Substitutions in a nanobody against a DUF4440 domain-containing protein

The target was a DUF4440 domain-containing protein from a Deltaproteobacteria bacterium.

Target sequence: MHFRDKNLFVCVSAFAIIFSGCASNEPPDQQSELKTIIAKYNNAIVEAYKNQNFEYLTQVATEEELNKIGIIINSYRQSDQIMEAEIRKIDFREVKIDGDKAVVKTSEDWSYRWLNYKTGQEVEPPQDIHYELLYQVIKKDGKWLVDAVEEIKEGNKS

Starting nanobody, numbered sequentially along the chain: QVQLQESGGGLVQPGGSLRLSCAASGRISNDNYMSWFRQAPGKEREFVAVALGPDGGTFYADSVQGRFTVSRDDAKNTVYLQMNSLKPEDTAVYYCAIIIVPEPPVSRLYWGQGTQVTVSA

Predicted structure:
Amino acid sequence: MHFRDKNLFVCVSAFAIIFSGCASNEPPDQQSELKTIIAKYNNAIVEAYKNQNFEYLTQVATEEELNKIGIIINSYRQSDQIMEAEIRKIDFREVKIDGDKAVVKTSEDWSYRWLNYKTGQEVEPPQDIHYELLYQVIKKDGKWLVDAVEEIKEGNKS
Amino acid sequence: QVQLQESGGGLVQPGGSLRLSCAASGRISNDNYMSWFRQAPGKEREFVAVALGPDGGTFYADSVQGRFTVSRDDAKNTVYLQMNSLKPEDTAVYYCAIIIVPEPPVSRLYWGQGTQVTVSA
């Protein structure tokens, strides 16, 4: 249980009474594992863009997602740009597990800037962005891997 | 979603020219990369050119620098590739791609179906 979430919930867990679990439709260890893999994914993608090396993602993303990010990094390199990003905040809103698939919704604050690849000089100053996100996560060989990250859009606005 | 459709491929003699077009449909912010990639038989897909929006410039692979020109018409959500002084080595399937910014942790990359360019005598 994380106090940053500021959530007031009645938590029920079959795991241990001394921990005062939150009410949830998912086992606490699987929810914790999914939150952990998403936090690791966010750190890895920051490193992948900063170092222009998608191999930071091999333990946290599916091959399909990893290859997509590799193409994006190459496109940034070809246009003389590096994206340097910083995670400011992540709040986990919802975790749903259906067998070997999971969906995790988050609220996240990020900061990023563009640097020139060849000189290392700032091209654009840092910009802040707020995301409402949906992570599609799949289990392969006993490991949860991020398969897609999508922005949650309001209903009729699209 | 974003849907991409390439056109303008074909057969051309060495030294000739072709112009490729790629029209994007769907809702697209102007903050994007409109790119061309190509894949020759037995080779991996490789970068050709990119046009950054808005007004962000154009960039080229060394192998096409000075012969190819990428441009965009944002009113039509269309990217073009003007290919001049074509060589047999330019023979490939050419793919349009769009990367929508901003990025991490969201990654939005969309591909067209490809159009064949063949340069032979």
């Amino acid at each position: 249980m994380h106090f940053r979430d500021k959530n007031l919930f009645v938590c029920v867990s079959a795991f241990a009474i001394i921990f005062s679990g939150c009410a949830s439709n998912e086992p606490p260890d699987q929810q914790s594992e999914l939150k952990t893999i998403i936090a690791k994914y966010n750190n890895a993608i920051v490193e992948a863009y900063k170092n222009q090396n998608f191999e930071y993602l091999t333990q946290v993303a599916t091959e399909e997602e990893l290859n997509k990010i590799g193409i994006i990094i190459n496109s940034y390199r070809q246009s003389d740009q590096i994206m340097e990003a910083e995670i400011r905040k992540i709040d986990f809103r919802e975790v749903k597990i259906d067998g070997d698939k999971a969906v995790v919704k988050t609220s996240e604050d990020w900061s990023y800037r563009w640097l020139n690849y060849k000189t290392g000089q700032e091209v654009e100053p840092p910009q802040d962005i707020h995301y409402e996100l949906l992570y599609q996560v799949i289990k392969k060989d006993g490991k949860w891997l991020v398969d897609a990250v999508e922005e949650i859009k309001e209903g009729n606005k699209s | 979603q974003v849907q991409l459709q390439e056109s303008g491929g074909g057969l051309v003699q060495p030294g000739g020219s072709l112009r490729l077009s790629c029209a994007a449909s769907g809702r697209i912010s102007n903050d994007n990369y409109m790119s061309w990639f190509r894949q020759a038989p037995g080779k991996e897909r490789e970068f050709v050119a990119v046009a950054l929006g808005p007004d962000g410039g154009t960039f080229y692979a060394d192998s096409v620098q000075g012969r190819f020109t990428v441009s965009r018409d944002d009113a039509k959500n269309t990217v073009y590739l003007q290919m001049n002084s074509l060589k047999p080595e330019d023979t490939a399937v050419y793919y349009c791609a769009i990367i929508i910014v901003p990025e991490p942790p969201v990654s939005r990359l969309y591909w067209g179906q490809g159009t064949q360019v063949t340069v032979s005598a």

All structures and effects described here come from computational prediction, and real binding may differ.

The first design combined binder substitutions F59->K, E103->Y and S107->F. F59 in CDR2 had rested against target Q78 and S79. In CDR3, E103 had grazed target residues including Y49 and I72, and S107 had touched target K68. The predicted verdict was greatly reduced binding. The nanobody could not be placed reliably, and no single substitution could be blamed.

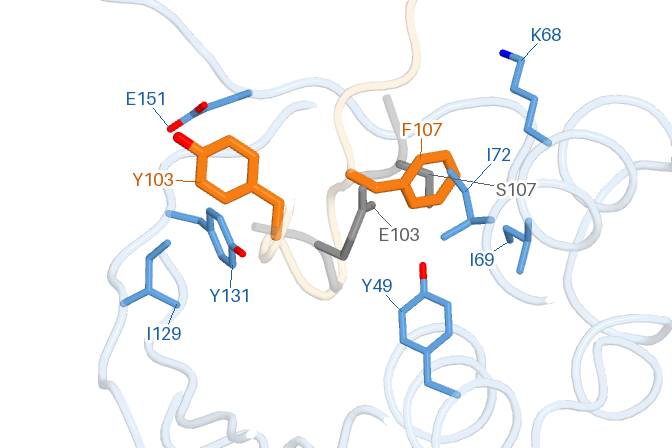
Binder S107->F and E103->Y near target Y49, K68, I72 and Y131, with old side chains gray, new ones orange and target residues blue. These views use one predicted model apiece and draw its polar contacts as dashes; the text counts only contacts that most of the models share.

The next design made I99->S in CDR3, where isoleucine had packed against target I72. The computed outcome was a large loss of binding. No convincing pose emerged, perhaps because a small polar serine could not replace that hydrophobic contact.

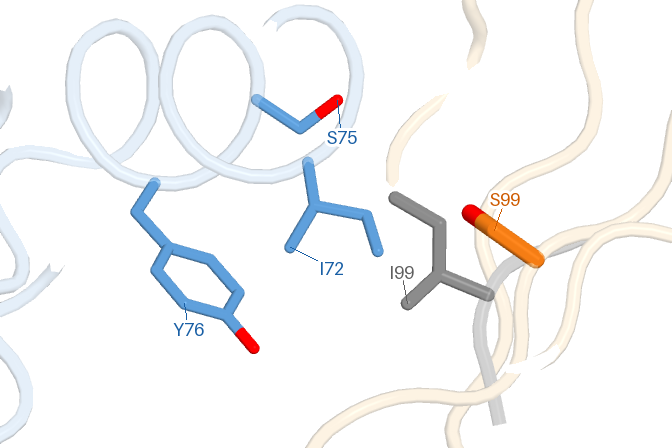
Binder I99->S beside target I72, S75 and Y76.

Y33->F, P102->V and S107->T came together. Y33 in CDR1 had contacted target S75 and Y76 and hydrogen-bonded to Q81, while P102 had met target Y112 and I129, and S107 target K68. Modelled binding got much worse, and the placement became uncertain. Losing the tyrosine hydroxyl may have contributed, but it was not tested alone.

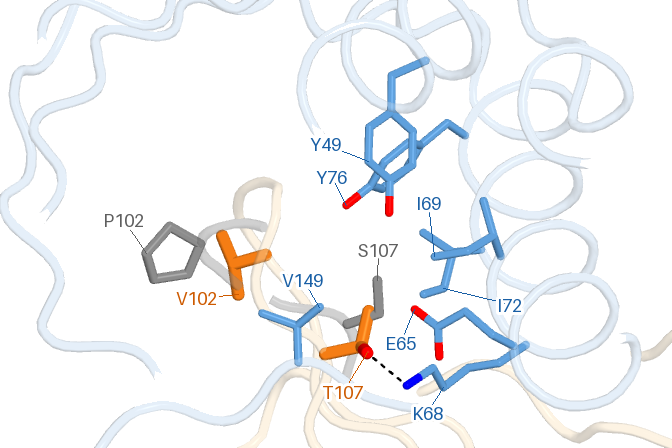
Binder S107->T and P102->V near target Y49, K68, I72 and Y76.

P104->L changed a CDR3 proline that lay against target I45, Y49, M83 and W110, with a backbone hydrogen bond to Y131. It was predicted to be neutral for binding. Leucine contacted target M83, W110, Y112 and Y131, and binder V101 and V106 gained contacts, apparently offsetting those lost. The parent, the best design so far, remained the starting sequence.

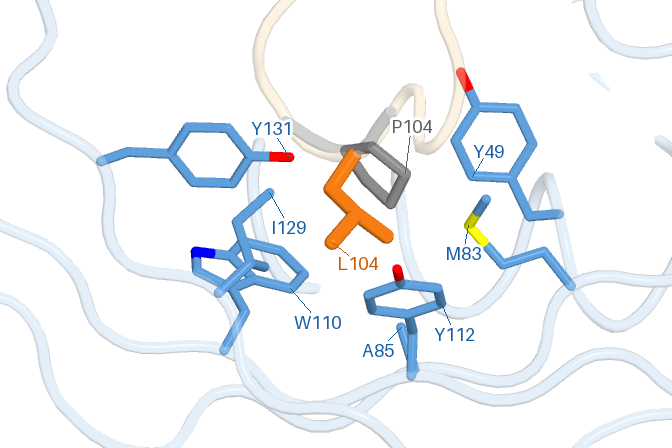
Binder P104->L among target M83, W110, Y112 and Y131.

I99->L returned to the residue facing target I72. Following this substitution, the modelled complex showed severely impaired binding. It had no dependable pose. Leucine matches isoleucine in size and greasiness but branches differently, so shape probably mattered here.

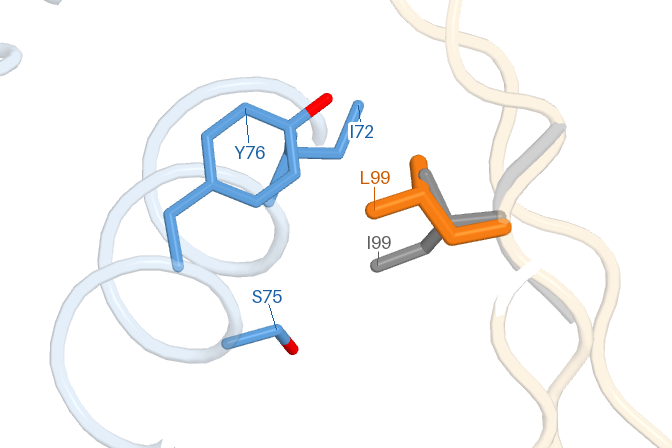
Binder I99->L, laid onto the parent's pose, beside target I72, S75 and Y76.

L52->Y replaced a CDR2 leucine touching target S79. It made predicted binding stronger, and this design became the parent. Tyrosine kept that contact, binder Y33 gained packing and a hydrogen bond with target S79, and binder V101 reached target Y76. The benefit may therefore have come indirectly, through better seating of the neighboring loops.

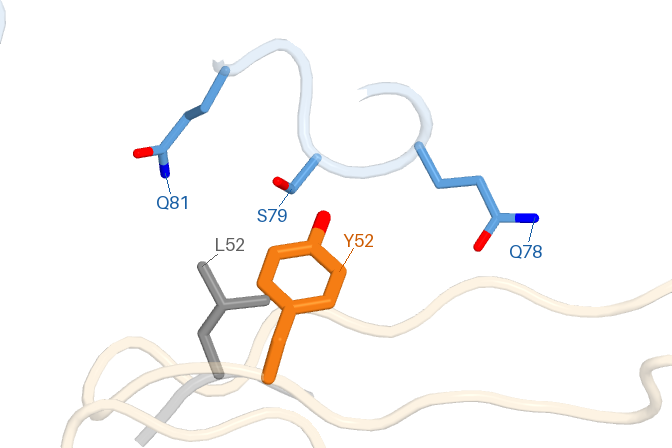
Binder L52->Y near target Q78, S79 and Q81.

E103->R, P105->F and L109->M all altered CDR3. In the parent, E103 hydrogen-bonded to target Y49 and Y76, P105 lay on target W110, Y131 and L133, and L109 touched target K68, I71 and I72. The verdict was improved predicted binding, and all three were carried forward. The pose shifted. R103 formed a salt bridge with target E151 and a hydrogen bond to the H130 backbone. F105 settled among target Y49, M83, A85, W110, Y112 and Y131, while M109 kept only K68. Charge pairing and a large ring in a hydrophobic patch plausibly helped, though their shares could not be separated.

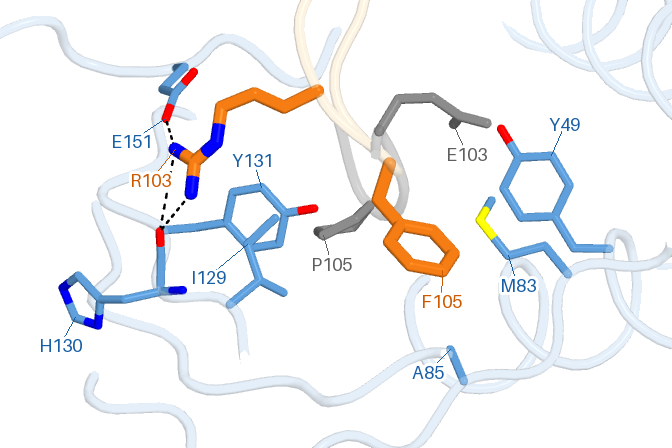
Binder P105->F and E103->R with target Y49, M83, A85, H130 and E151.

G53->S changed a CDR2 position with no lasting target contact. The computed outcome was no real change in binding. Serine found no partner either, which probably explains the result, and it was not kept.

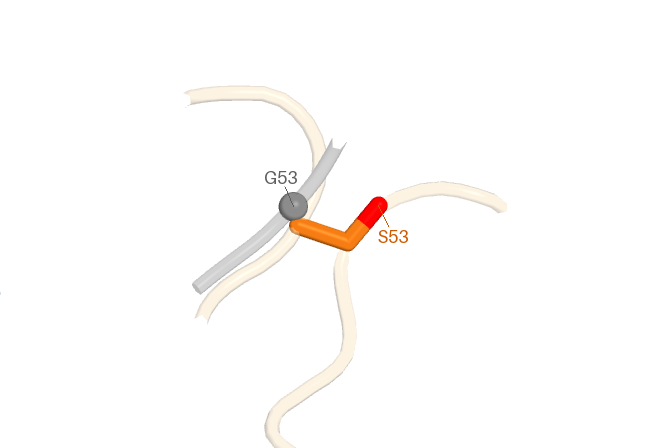
Binder G53->S, with no target residue close enough to show.

S35->Y enlarged a CDR1 residue that only brushed target I71. Predicted binding got far worse. No reliable complex formed in the model, suggesting too little room for a ring.

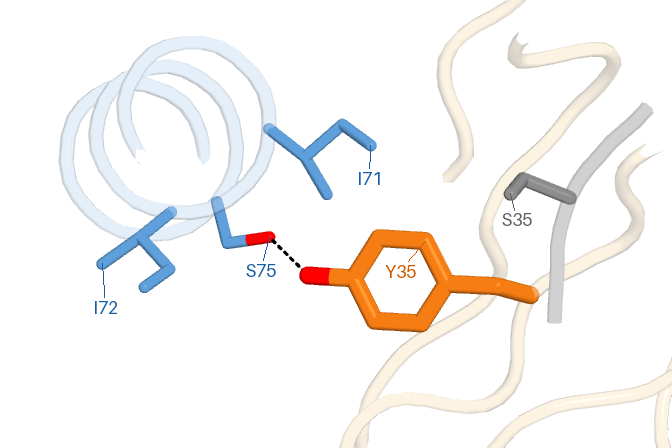
Binder S35->Y near target I71, I72 and S75.

F59->L, V106->P and S107->T followed. F59 now touched target N74, V106 met target Y131 and E151, and the S107 side chain hydrogen-bonded to target K68. The combination was strongly unfavorable for predicted binding. L59 kept N74, P106 contacted target Y131, L133 and V149, and T107 bonded to K68 only through its backbone. Binder T58 lost its backbone hydrogen bond to target Q78, and binder V101 and R103 each lost some packing. These scattered losses may have outweighed the new contacts.

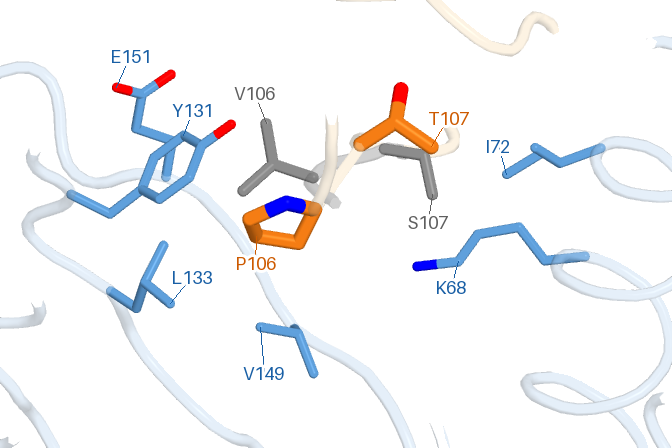
Binder V106->P and S107->T near target K68, I72, Y131, L133 and V149.

Another design joined Y52->W, F59->Y and P104->S. Since the shift, Y52 had lain along target I71, N74, S75 and Q78, hydrogen-bonding to N74 and the I71 backbone. F59 touched target N74, and P104 target M83 and Y112. Afterward, the complex showed badly impaired binding in the prediction. Its arrangement was too uncertain to reveal a cause.

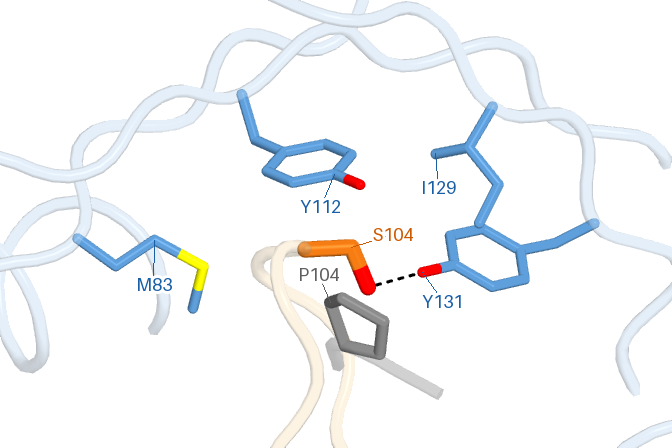
Binder P104->S near target M83, Y112, I129 and Y131.

G57->N, I99->D and P104->I were then combined. G57 in CDR2 had skimmed target Q78, I99 had packed on target K68, I71 and I72, and P104 on target M83 and Y112. Together they made expected binding much weaker. No trustworthy pose remained. A charge against two isoleucines was a likely culprit, consistent with the earlier sensitivity of position 99.

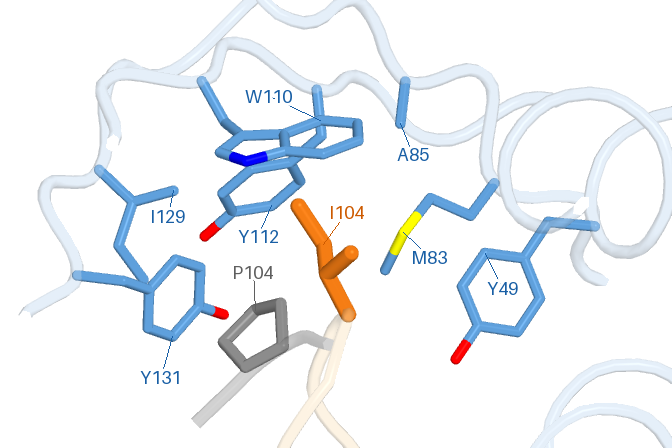
Binder P104->I among target M83, W110, Y112 and Y131.

Y52->E replaced the ring lying along the target helix from I71 to Q78. The predicted verdict was essentially unchanged binding, so the parent stayed. Glutamate hydrogen-bonded to target S75 and binder F59 gained target I71, while binder T58 lost its bond to target Q78. In this pose, a ring at 52 seemed dispensable.

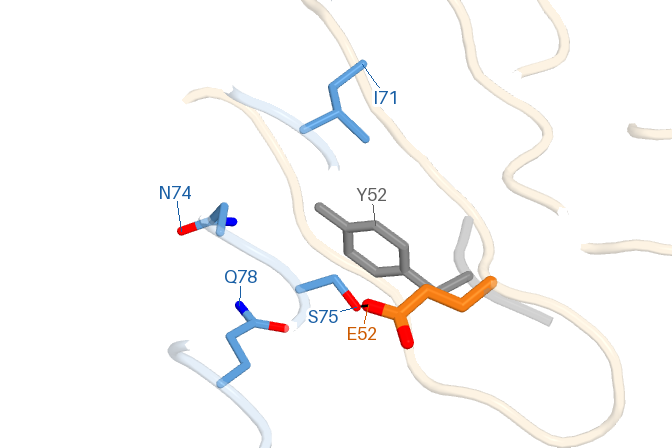
Binder Y52->E beside target I71, N74, S75 and Q78.

S35->K, V106->W and R108->Y changed residues that had, respectively, grazed target I71, contacted target Y131 and E151, and formed a salt bridge with target E150. The modelled outcome was a loss of binding. The nanobody adopted a different pose, with K35 paired to target E124, W106 hydrogen-bonded to target Y41, and Y108 on target I71 and S75. The bulkier residues at 35 and 106 may not have fitted the earlier arrangement.

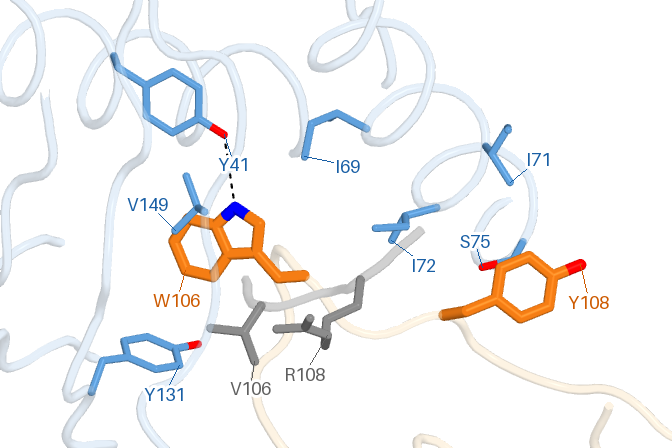
Binder V106->W and R108->Y with target Y41, I71, S75 and V149.

I28->T, Y52->F and P102->T came next. Neither I28 in CDR1 nor P102 held a steady contact in the parent, whereas Y52 hydrogen-bonded to target N74 and the I71 backbone. Computed binding got better, and this design became the parent. F52 lay on target N74, S75 and Q78 without those bonds, neither threonine engaged the target, and binder F105 lost target Y131. The contacts did not explain the gain.

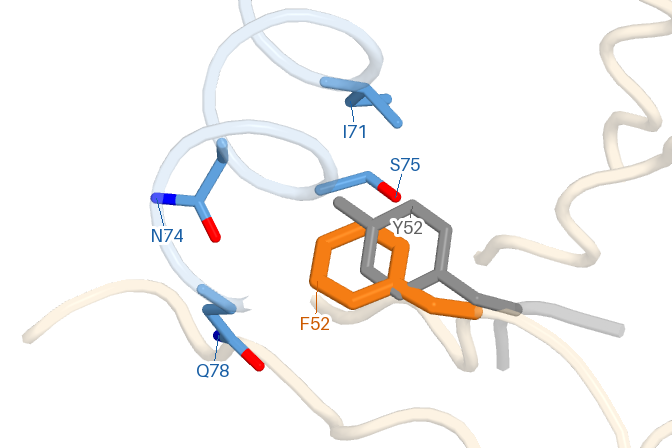
Binder Y52->F beside target I71, N74, S75 and Q78.

F52->Q, F59->N and V106->K replaced hydrophobic residues touching target N74, S75 and Q78 (F52), N74 (F59) and Y131 (V106). The set was highly unfavorable for modelled binding. Q52 hydrogen-bonded to target S75, N59 scarcely reached N74, K106 met target Y131 and L133, and binder T58 lost its bond to Q78. Since glutamate had been tolerated at 52, the other substitutions or their combination may have mattered more.

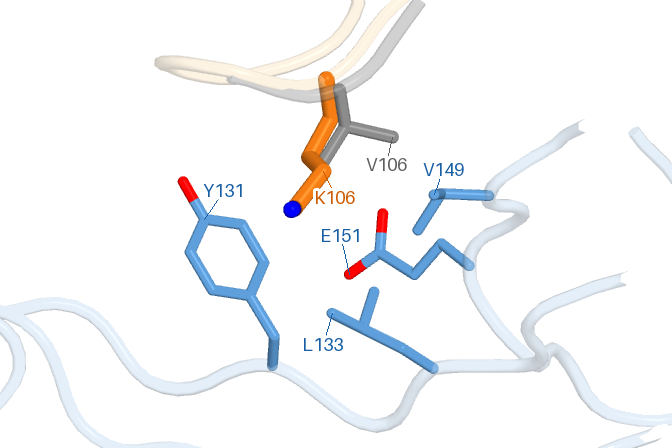
Binder V106->K near target Y131, L133, V149 and E151.

V50->K changed a CDR2 valine packed against target I71. Following it, the complex showed sharply impaired predicted binding. The model could not settle on a pose, probably because a long, charged lysine suited this hydrophobic contact poorly.

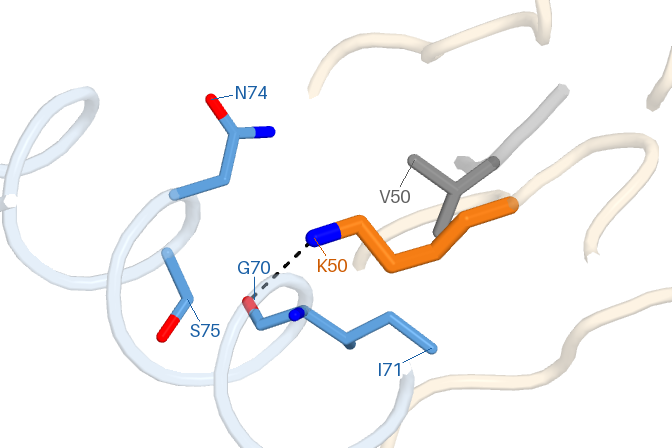
Binder V50->K near target G70, I71, N74 and S75.

The best design overall carried I28->T, L52->F, P102->T, E103->R, P105->F and L109->M. It was predicted to bind far better than the start, with a confidently modelled interface.

Final nanobody: QVQLQESGGGLVQPGGSLRLSCAASGRTSNDNYMSWFRQAPGKEREFVAVAFGPDGGTFYADSVQGRFTVSRDDAKNTVYLQMNSLKPEDTAVYYCAIIIVTRPFVSRMYWGQGTQVTVSA

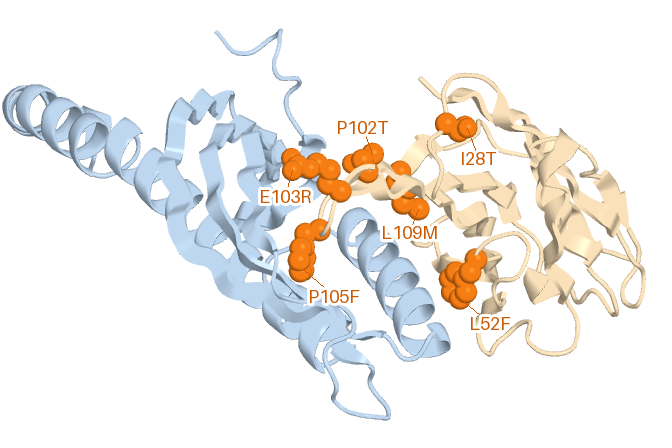
The final complex, with the target pale blue, the binder pale orange and side chains that differ from the start as orange spheres.

On this target, the predictions favored snug hydrophobic cover for helix residues I71 and I72, supplied by binder Y33, F37, F47, V50, I99 and V101. Position 99 preferred isoleucine even over leucine. Along target N74 to Q78, the best design used binder F52, F59 and the T58 backbone, although 52 also accepted glutamate. In CDR3, the favored arrangement put an aromatic residue at 105 against target Y49, M83, A85 and W110, an arginine at 103 opposite target E151, the backbone of 104 against target Y131, and a serine at 107 bonded to target K68. The clearest things to avoid were replacing binder I99, a lysine at 50 and a bulky ring at 35. Every design that altered binder F59, V106 or S107 also fared worse in the predictions, but always with other substitutions present, so the case for keeping those residues was less certain.